Client: The target is prefoldin subunit beta from Nanoarchaeota: MDEEIINKKLEEFEVLRQTYLAALYQKQRLEEELLEVENAIKELEGLTGEEKVFVMIGNVMIRKDKNNVLEELKEKRDVLNIRIKSIDKQESQLRERLTNLQNEIEKLIGTSKKDIK

The starting minibinder is: MPFRFTEEDLKLLRLAFQYWRRFLRSLENARLLGHPNHPGYPGHPGSDTDYSMSEAANAAAAFQAALRELLRRRRRAAA

Modelled complex:
Amino acid sequence: MDEEIINKKLEEFEVLRQTYLAALYQKQRLEEELLEVENAIKELEGLTGEEKVFVMIGNVMIRKDKNNVLEELKEKRDVLNIRIKSIDKQESQLRERLTNLQNEIEKLIGTSKKDIK
Amino acid sequence: MPFRFTEEDLKLLRLAFQYWRRFLRSLENARLLGHPNHPGYPGHPGSDTDYSMSEAANAAAAFQAALRELLRRRRRAAA
């Protein structure tokens, strides 16, 4: 009976762990994209007297209006920040659930101490 | 006694959870230390950030191996 409960909790832990690692990976990817966008914004804001810039779309360089590109990048930055905040919340909730589940399992098997001592 | 995992099962479970705790700690340490202008700058041989990320990856792999082995043994025991 108690073994069946422990096995169910272990399976839940594994599912949540996989979901948690997926959230970590997605957040890292979004943070890398945000860094790229923020760097592009910083570079464009540092340009004076320029009206046009080149934008890489696929493997093609396209000349576009600097201010329009800057506006698009700022919108993208804002969307990325919102998505990253959402993933941060999800990550935090999953980590708390996983920690609680680990504590529950350890109580059921009687391991309240670290193995070091 | 009321919980009937074998001794080897319990060792695997305890080991898996020790690795999971190590993973979370190593990940947190890497996040706290991982800024490019931080003491322990990534890219320096043996930097704390690189070491912490390597520890996190090793701990995650070790956890996965231990937990998968435990679940495999429990399924076989139930068959």

Consultant: All structures and effects on binding here are a model's predictions, not measurements.

Client: What is the binding outcome of changing the binder's Leu13 to Ile and Glu28 to Asp?

Consultant: A predicted improvement. In the binder's first helix, Ile13 rests against target Leu10 and Ile109, as leucine did. Glu28 had no stable partner, whereas the shorter Asp28 forms a salt bridge with target Arg95. That pairing may help, though the changes come together and neither can be credited alone. Both carry forward.

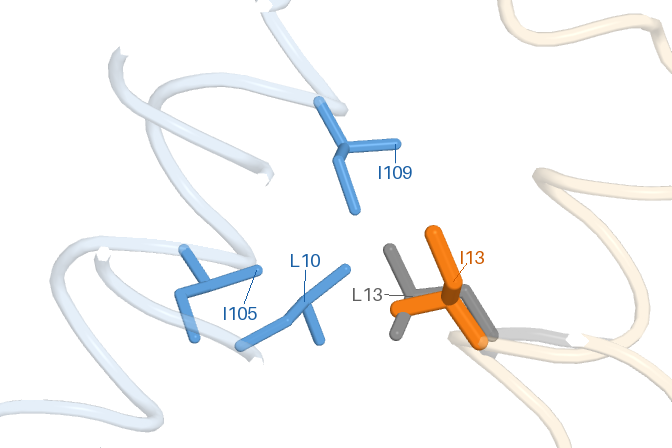
Leu13 to Ile, with the old side chain gray, the new one orange, and target Leu10, Ile105 and Ile109 blue. Here and below, any dashes link polar atoms that lie close in one sampled model; only those that persist from model to model count as bonds in the text.

Client: If Ile13 to Leu and Phe23 to Leu were the only differences from the best design so far, would binding remain the same?

Consultant: No, it is predicted to decrease. Position 13 keeps its partners. Further along the helix, Phe23 lay against target Leu21 and Leu24, while the smaller leucine only grazes Leu21. Poorer cover of that hydrophobic patch is a plausible cause, so Ile13 and Phe23 stay.

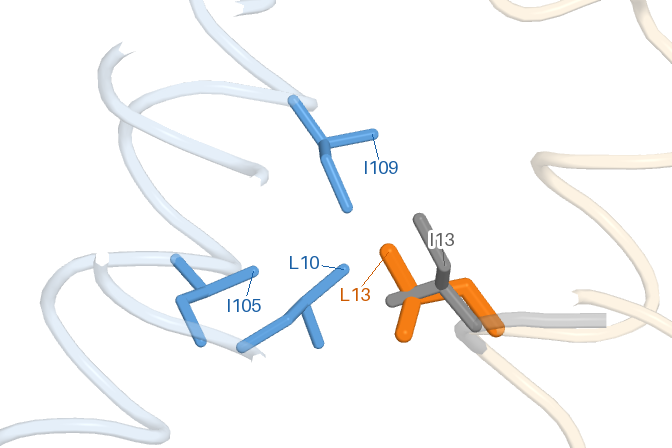
Ile13 to Leu, beside target Leu10, Ile105 and Ile109.

Client: How would you classify binding with Leu67 to Phe and Leu71 to Met: increased, decreased or unchanged?

Consultant: Increased, by prediction. Both sit in the binder's second helix. Leu67 touched target Glu14, and the larger ring also reaches target Leu10, probably burying more hydrophobic surface. Position 71 has no lasting contact before or after. This mutant becomes the best design so far.

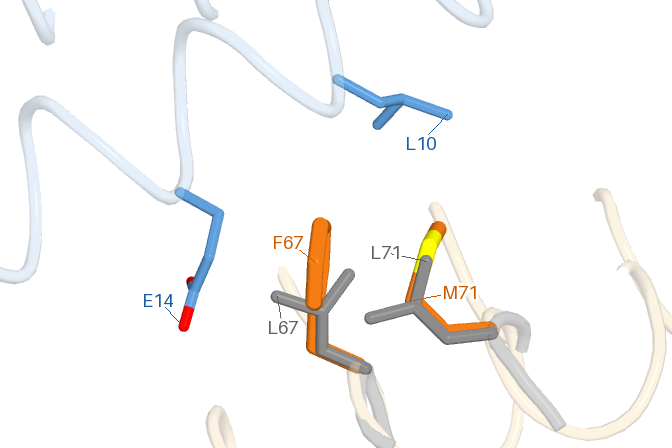
Leu67 to Phe and Leu71 to Met, with target Leu10 and Glu14.

Client: What do Arg4 to Glu and Arg31 to Glu do to the interaction?

Consultant: Nothing notable; the modelled interaction holds. In the binder's opening loop, position 4 loses a backbone hydrogen bond to target Glu3 but still leans on it. Arg31, in the first helix, paired with target Glu91 while sitting near the positive Lys27 and Arg95. Glu31 gives up attraction and repulsion alike, which may cancel. Neither change is kept.

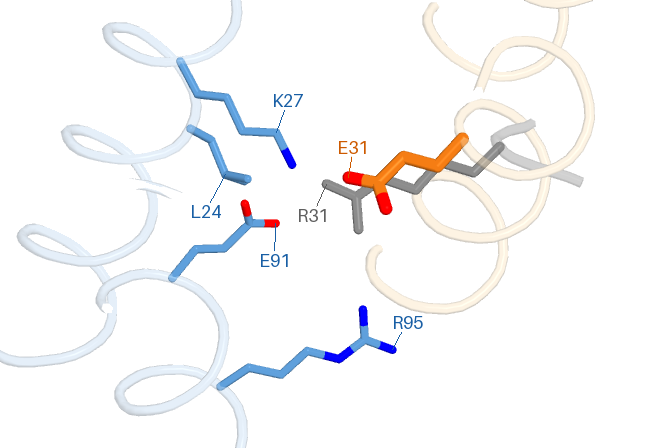
Arg31 to Glu, near target Leu24, Lys27, Glu91 and Arg95.

Client: Do Leu10 to Trp and Asp28 to Ser leave binding better or worse than in the best design so far?

Consultant: Worse, as computed. The binder's Leu10, early in the first helix, nestled against target Ile109. Tryptophan also reaches target Glu3 and Ile6, but the binder shifts, and Ser28 loses the salt bridge to target Arg95. The extra bulk, the lost charge pair or both could be responsible. The mutant is dropped.

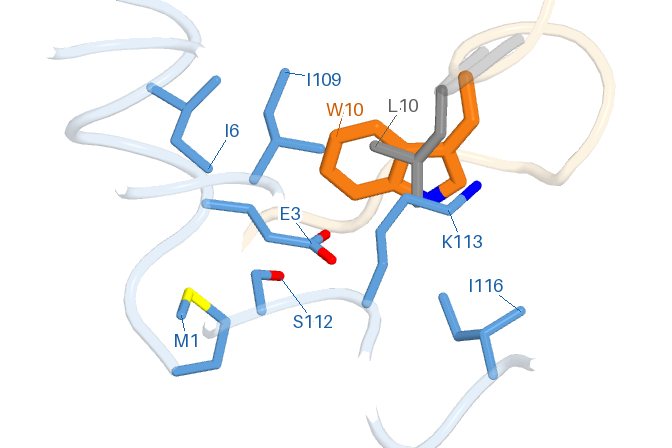
Leu10 to Trp, with target residues including Glu3, Ile6 and Ile109.

Client: After Phe5 to Glu and Arg14 to Val, how well does the binder bind?

Consultant: About as well as before, the model predicts. In the opening loop, Phe5 covered target Glu3, Ile6, Asn7 and Leu10, with a backbone hydrogen bond to Glu3. Glutamate keeps none of this, and Val14 loses arginine's faint touch on target Ile109. The binder shifts and its Arg74 settles against target Glu3, but the contacts don't really explain why the loss is tolerated. Neither change is adopted.

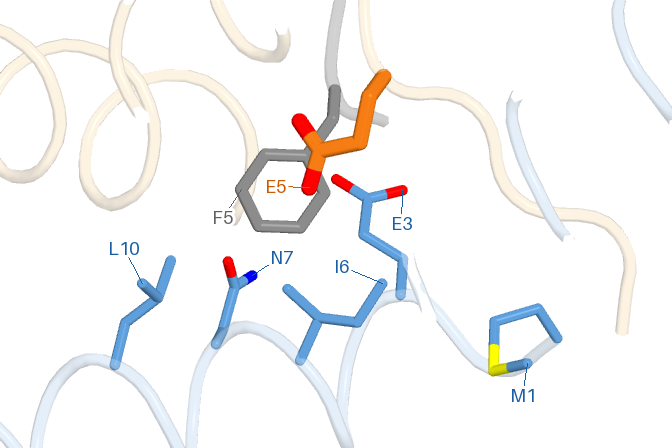
Phe5 to Glu, with target Met1, Glu3, Ile6, Asn7 and Leu10.

Client: What is the outcome of Arg4 to Ile with Phe5 to Asp?

Consultant: A predicted reduction. Both loop residues lose their backbone hydrogen bonds to target Glu3. Ile4 merely brushes target Asn7, and Asp5 has no steady partner. The binder's Phe17 also loses its backbone hydrogen bond to target Gln102. Since glutamate at position 5 was tolerated, losing the ring is unlikely to be the whole story; loosening both loop positions together may matter. The mutant is set aside.

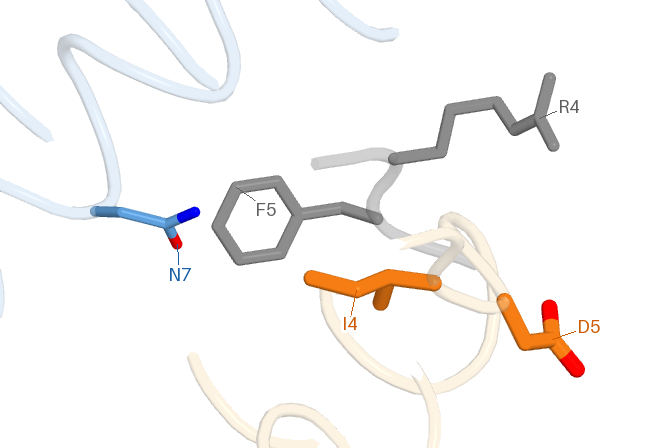
Phe5 to Asp and Arg4 to Ile near target Asn7, with the old binder laid onto the new pose.

Client: Would binding remain the same with Phe5 to Tyr and Leu27 to Gly?

Consultant: No, it is expected to decrease. Tyr5 keeps target Glu3 and Ile6 but loses Asn7, Leu10 and the backbone hydrogen bond. The binder's Leu27 met target Leu24, and glycine removes that hydrophobic contact while also tending to destabilize helices. Either change could contribute, and neither stays.

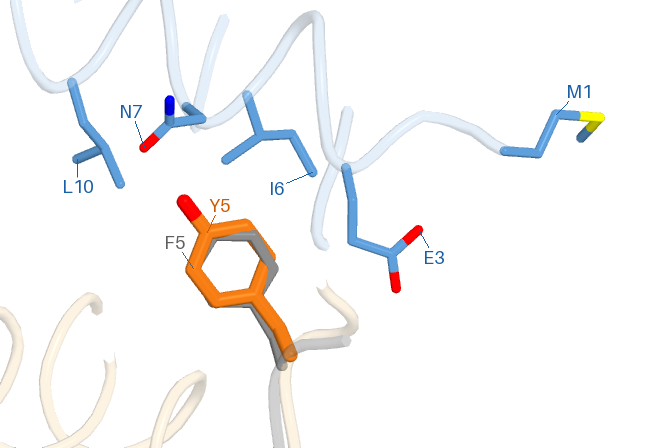
Phe5 to Tyr, with target Met1, Glu3, Ile6, Asn7 and Leu10.

Client: Is binding increased, decreased or unchanged with Arg21 to Lys and Phe67 to Asn?

Consultant: Decreased, in the prediction. Arg21, in the first helix, formed a salt bridge with target Glu106, whereas lysine only skims target Gln102. The small, polar Asn67 loses target Leu10 and hardly reaches Glu14. That fits the idea that a large hydrophobic side chain suits position 67, though its effect isn't isolated. Both are discarded.

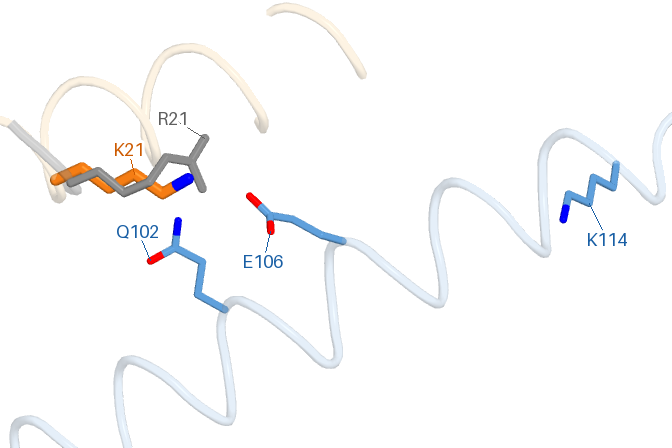
Arg21 to Lys, near target Gln102, Glu106 and Lys114.

Client: What do Phe3 to Ala and Arg21 to Asp do to the interaction?

Consultant: They are predicted to tighten it. Asp21 trades the salt bridge with target Glu106 for a hydrogen bond to target Gln102, so that bridge appears dispensable. Phe3 only brushed target Glu3 and Asn7, and Ala3 still brushes Glu3. The binder's Pro2 now settles against target Glu3 and Glu4, and its Phe23 gains target Tyr20, although Phe5 and Phe17 lose backbone hydrogen bonds. Either change may drive the gain, and this is now the best design so far.

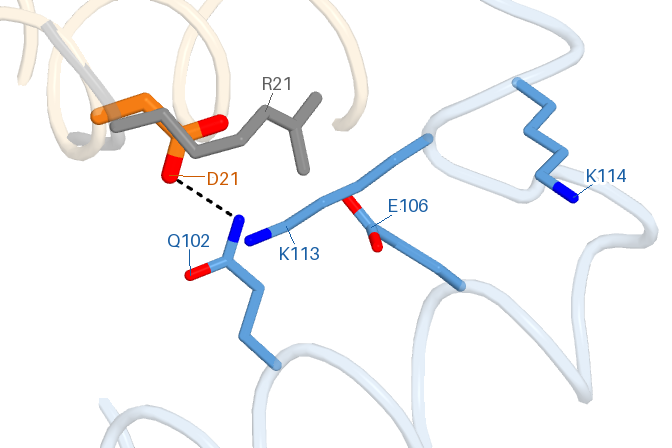
Arg21 to Asp, near target Gln102, Glu106, Lys113 and Lys114.

Client: Is binding better or worse with Leu24 to Asn and Arg74 to Lys?

Consultant: Worse, by prediction. The binder's Leu24, in the first helix, lay against target Tyr20 and Arg95. Asparagine keeps only Arg95, presumably being a poor match for the aromatic ring. In the second helix, Arg74 grazed target Glu3 and Asn7, and lysine grazes just Asn7. New hydrogen bonds elsewhere apparently don't compensate, so the mutant is dropped.

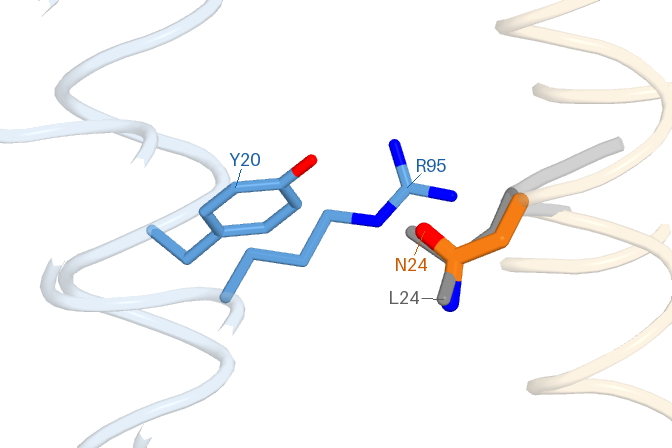
Leu24 to Asn, with target Tyr20 and Arg95.

Client: How well does it bind after Arg31 to Glu and Ala60 to Ser?

Consultant: Probably about as well as before, going by the model. Glu31 now pairs with target Lys27 but sits near the negative Glu91, exchanging one mix of attraction and repulsion for another. In the second helix, Ala60 lightly touched target Arg17, and serine adds only a faint touch on target Leu21. Neither is carried forward.

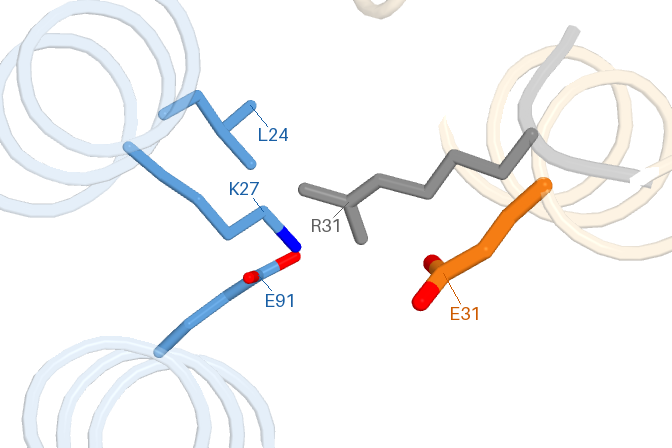
Arg31 to Glu, near target Leu24, Lys27 and Glu91.

Client: What is the outcome of Pro2 to Ala and Ser47 to Arg?

Consultant: No meaningful predicted shift. Ala2 meets target Glu3 and Glu4 as proline did, suggesting that this loop contact doesn't need the ring. Position 47, in the second helix, makes no steady contact with either side chain. The best design so far stands.

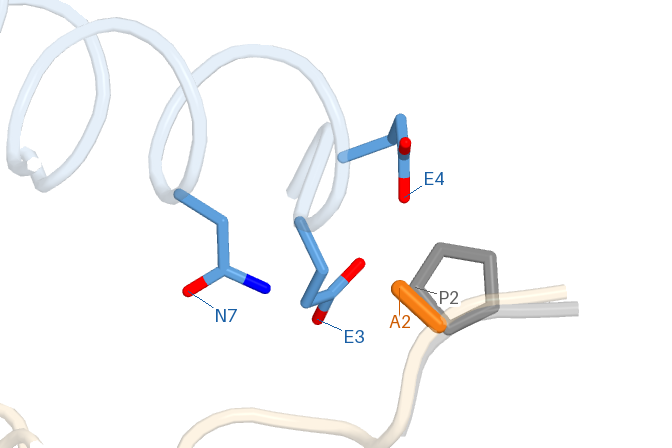
Pro2 to Ala, near target Glu3, Glu4 and Asn7.

Client: Would binding remain the same with Phe5 to Tyr and Pro36 to Arg?

Consultant: Yes, it is predicted to stay about level. Tyr5 keeps the ring's contacts with target Met1, Glu3, Ile6, Asn7 and Leu10, and adds a hydrogen bond to Asn7 without evident benefit. Position 36, in a loop, stays clear of the target. Neither change is kept.

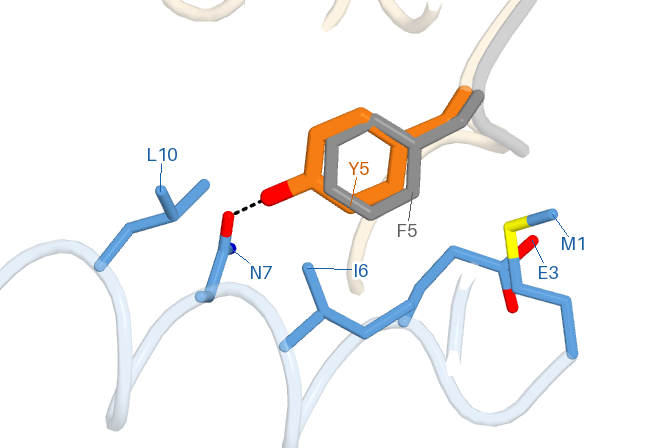
Phe5 to Tyr, among target Met1, Glu3, Ile6, Asn7 and Leu10.

Client: How would you classify binding with Phe5 to Tyr and Arg74 to Gln?

Consultant: Decreased, as modelled. Tyr5 hydrogen bonds to target Asn7 and, through its backbone, to Glu3, but loses Met1. Gln74 gives up arginine's light touch on target Glu3 and Asn7, and the binder's Pro2 and Leu10 also lose contacts at that end. As tyrosine was tolerated in the previous mutant, suspicion falls on Gln74 or the combination. Both are left behind.

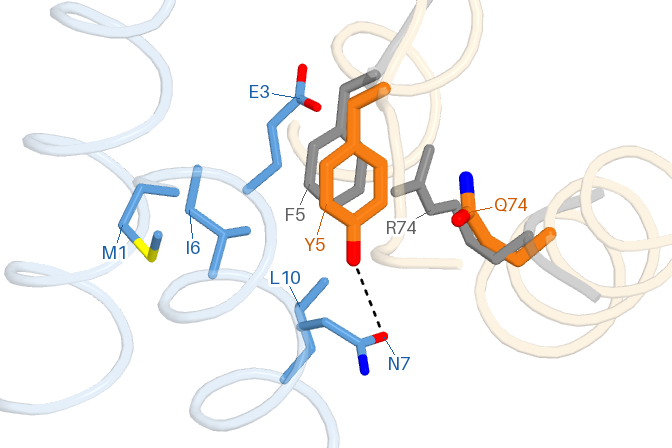
Phe5 to Tyr and Arg74 to Gln, with target Met1, Glu3, Ile6, Asn7 and Leu10.

Client: What do Ile13 to Gln and Leu24 to Ile do to the interaction?

Consultant: They are predicted to loosen it greatly, and the binder takes a different pose. Polar Gln13 keeps target Ile109 but loses target Leu10. Ile24, branched closer to the backbone than leucine, loses target Tyr20 and scarcely reaches Arg95. Disturbing separate hydrophobic anchors along one helix may be what unseats it. The mutant is rejected.

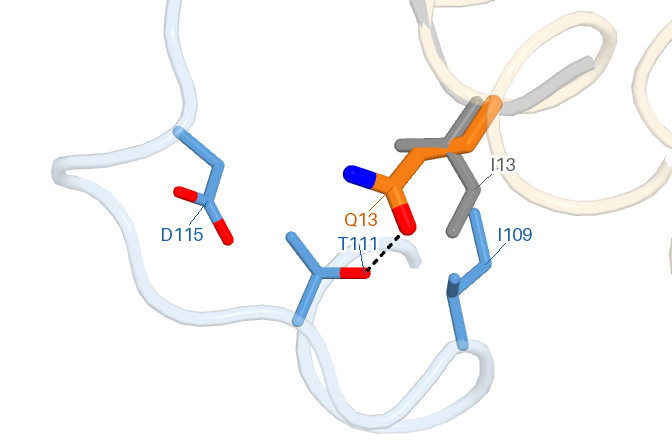
Ile13 to Gln near target Ile109, Thr111 and Asp115, with the old binder laid onto the new pose.

Client: Is binding better or worse with Ile13 to Val and Pro36 to Ala?

Consultant: Neither; predicted binding looks about equal. Valine is smaller but still hydrophobic and similarly branched, and it keeps target Leu10 and Ile109. Position 36 again has no lasting contact. The best design so far is unchanged.

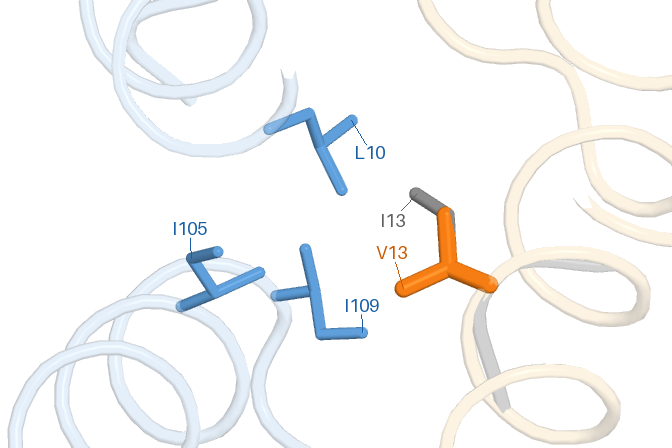
Ile13 to Val, beside target Leu10, Ile105 and Ile109.

Client: How well does it bind after Leu10 to Glu and Leu27 to Phe?

Consultant: Less well than before, the model suggests. The binder's Leu10 sat against target Met1 and Ile109, while glutamate only grazes target Ile109 and Lys113. Phe27 keeps leucine's contact with target Leu24, so the charge at a hydrophobic site is the likelier cause. Neither change stays.

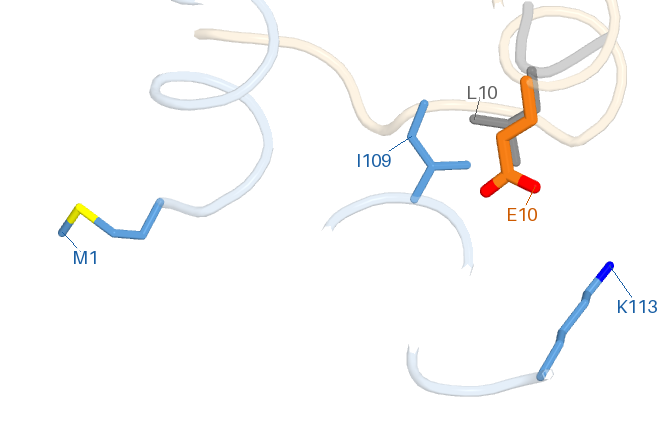
Leu10 to Glu, near target Met1, Ile109 and Lys113.

Client: Which design is best overall?

Consultant: The one combining Phe3 to Ala, Leu13 to Ile, Arg21 to Asp, Glu28 to Asp, Leu67 to Phe and Leu71 to Met. It is predicted to bind far better than the starting design, with a confidently modelled interface: MPARFTEEDLKLIRLAFQYWDRFLRSLDNARLLGHPNHPGYPGHPGSDTDYSMSEAANAAAAFQAAFRELMRRRRRAAA

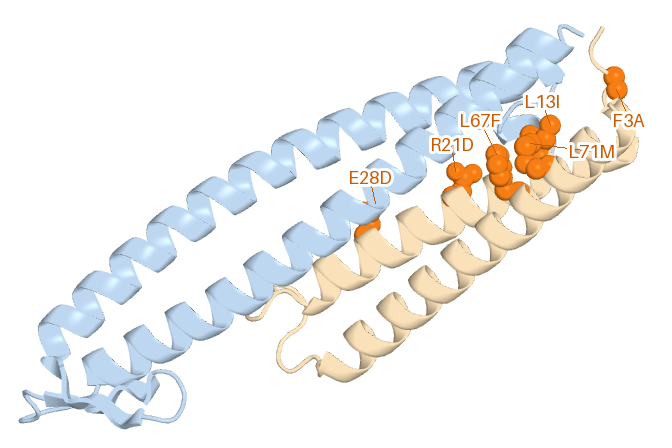
The final complex, with the target pale blue, the binder pale orange and the side chains that differ from the start as orange spheres.

Client: What does this target want from a binder?

Consultant: The predictions favor a hydrophobic stripe along the binder's first helix, bearing in mind that every change came paired with another. That means leucine at 10 and isoleucine or valine at 13, around target Ile109. It continues with Phe23, Leu24 and Leu27, over target Tyr20, Leu21 and Leu24. The binder's Phe17, Trp20 and Phe63 all meet target Phe13 and look central, though they were never varied. Phenylalanine at 67 and an aromatic ring at 5 both reach target Leu10, although the ring at 5 is not always needed.

Among polar contacts, the predictions favor Asp28 facing target Arg95, Asp21 facing target Gln102, and keeping Arg74 near the target's N-terminus. Binder positions 2, 31, 36, 47 and 60 appear tolerant of the changes tried. They argue against bulk or charge at 10, polar side chains at 13, 24 or 67, isoleucine at 24, a smaller side chain at 23, glycine at 27, and loosening loop positions 4 and 5 together.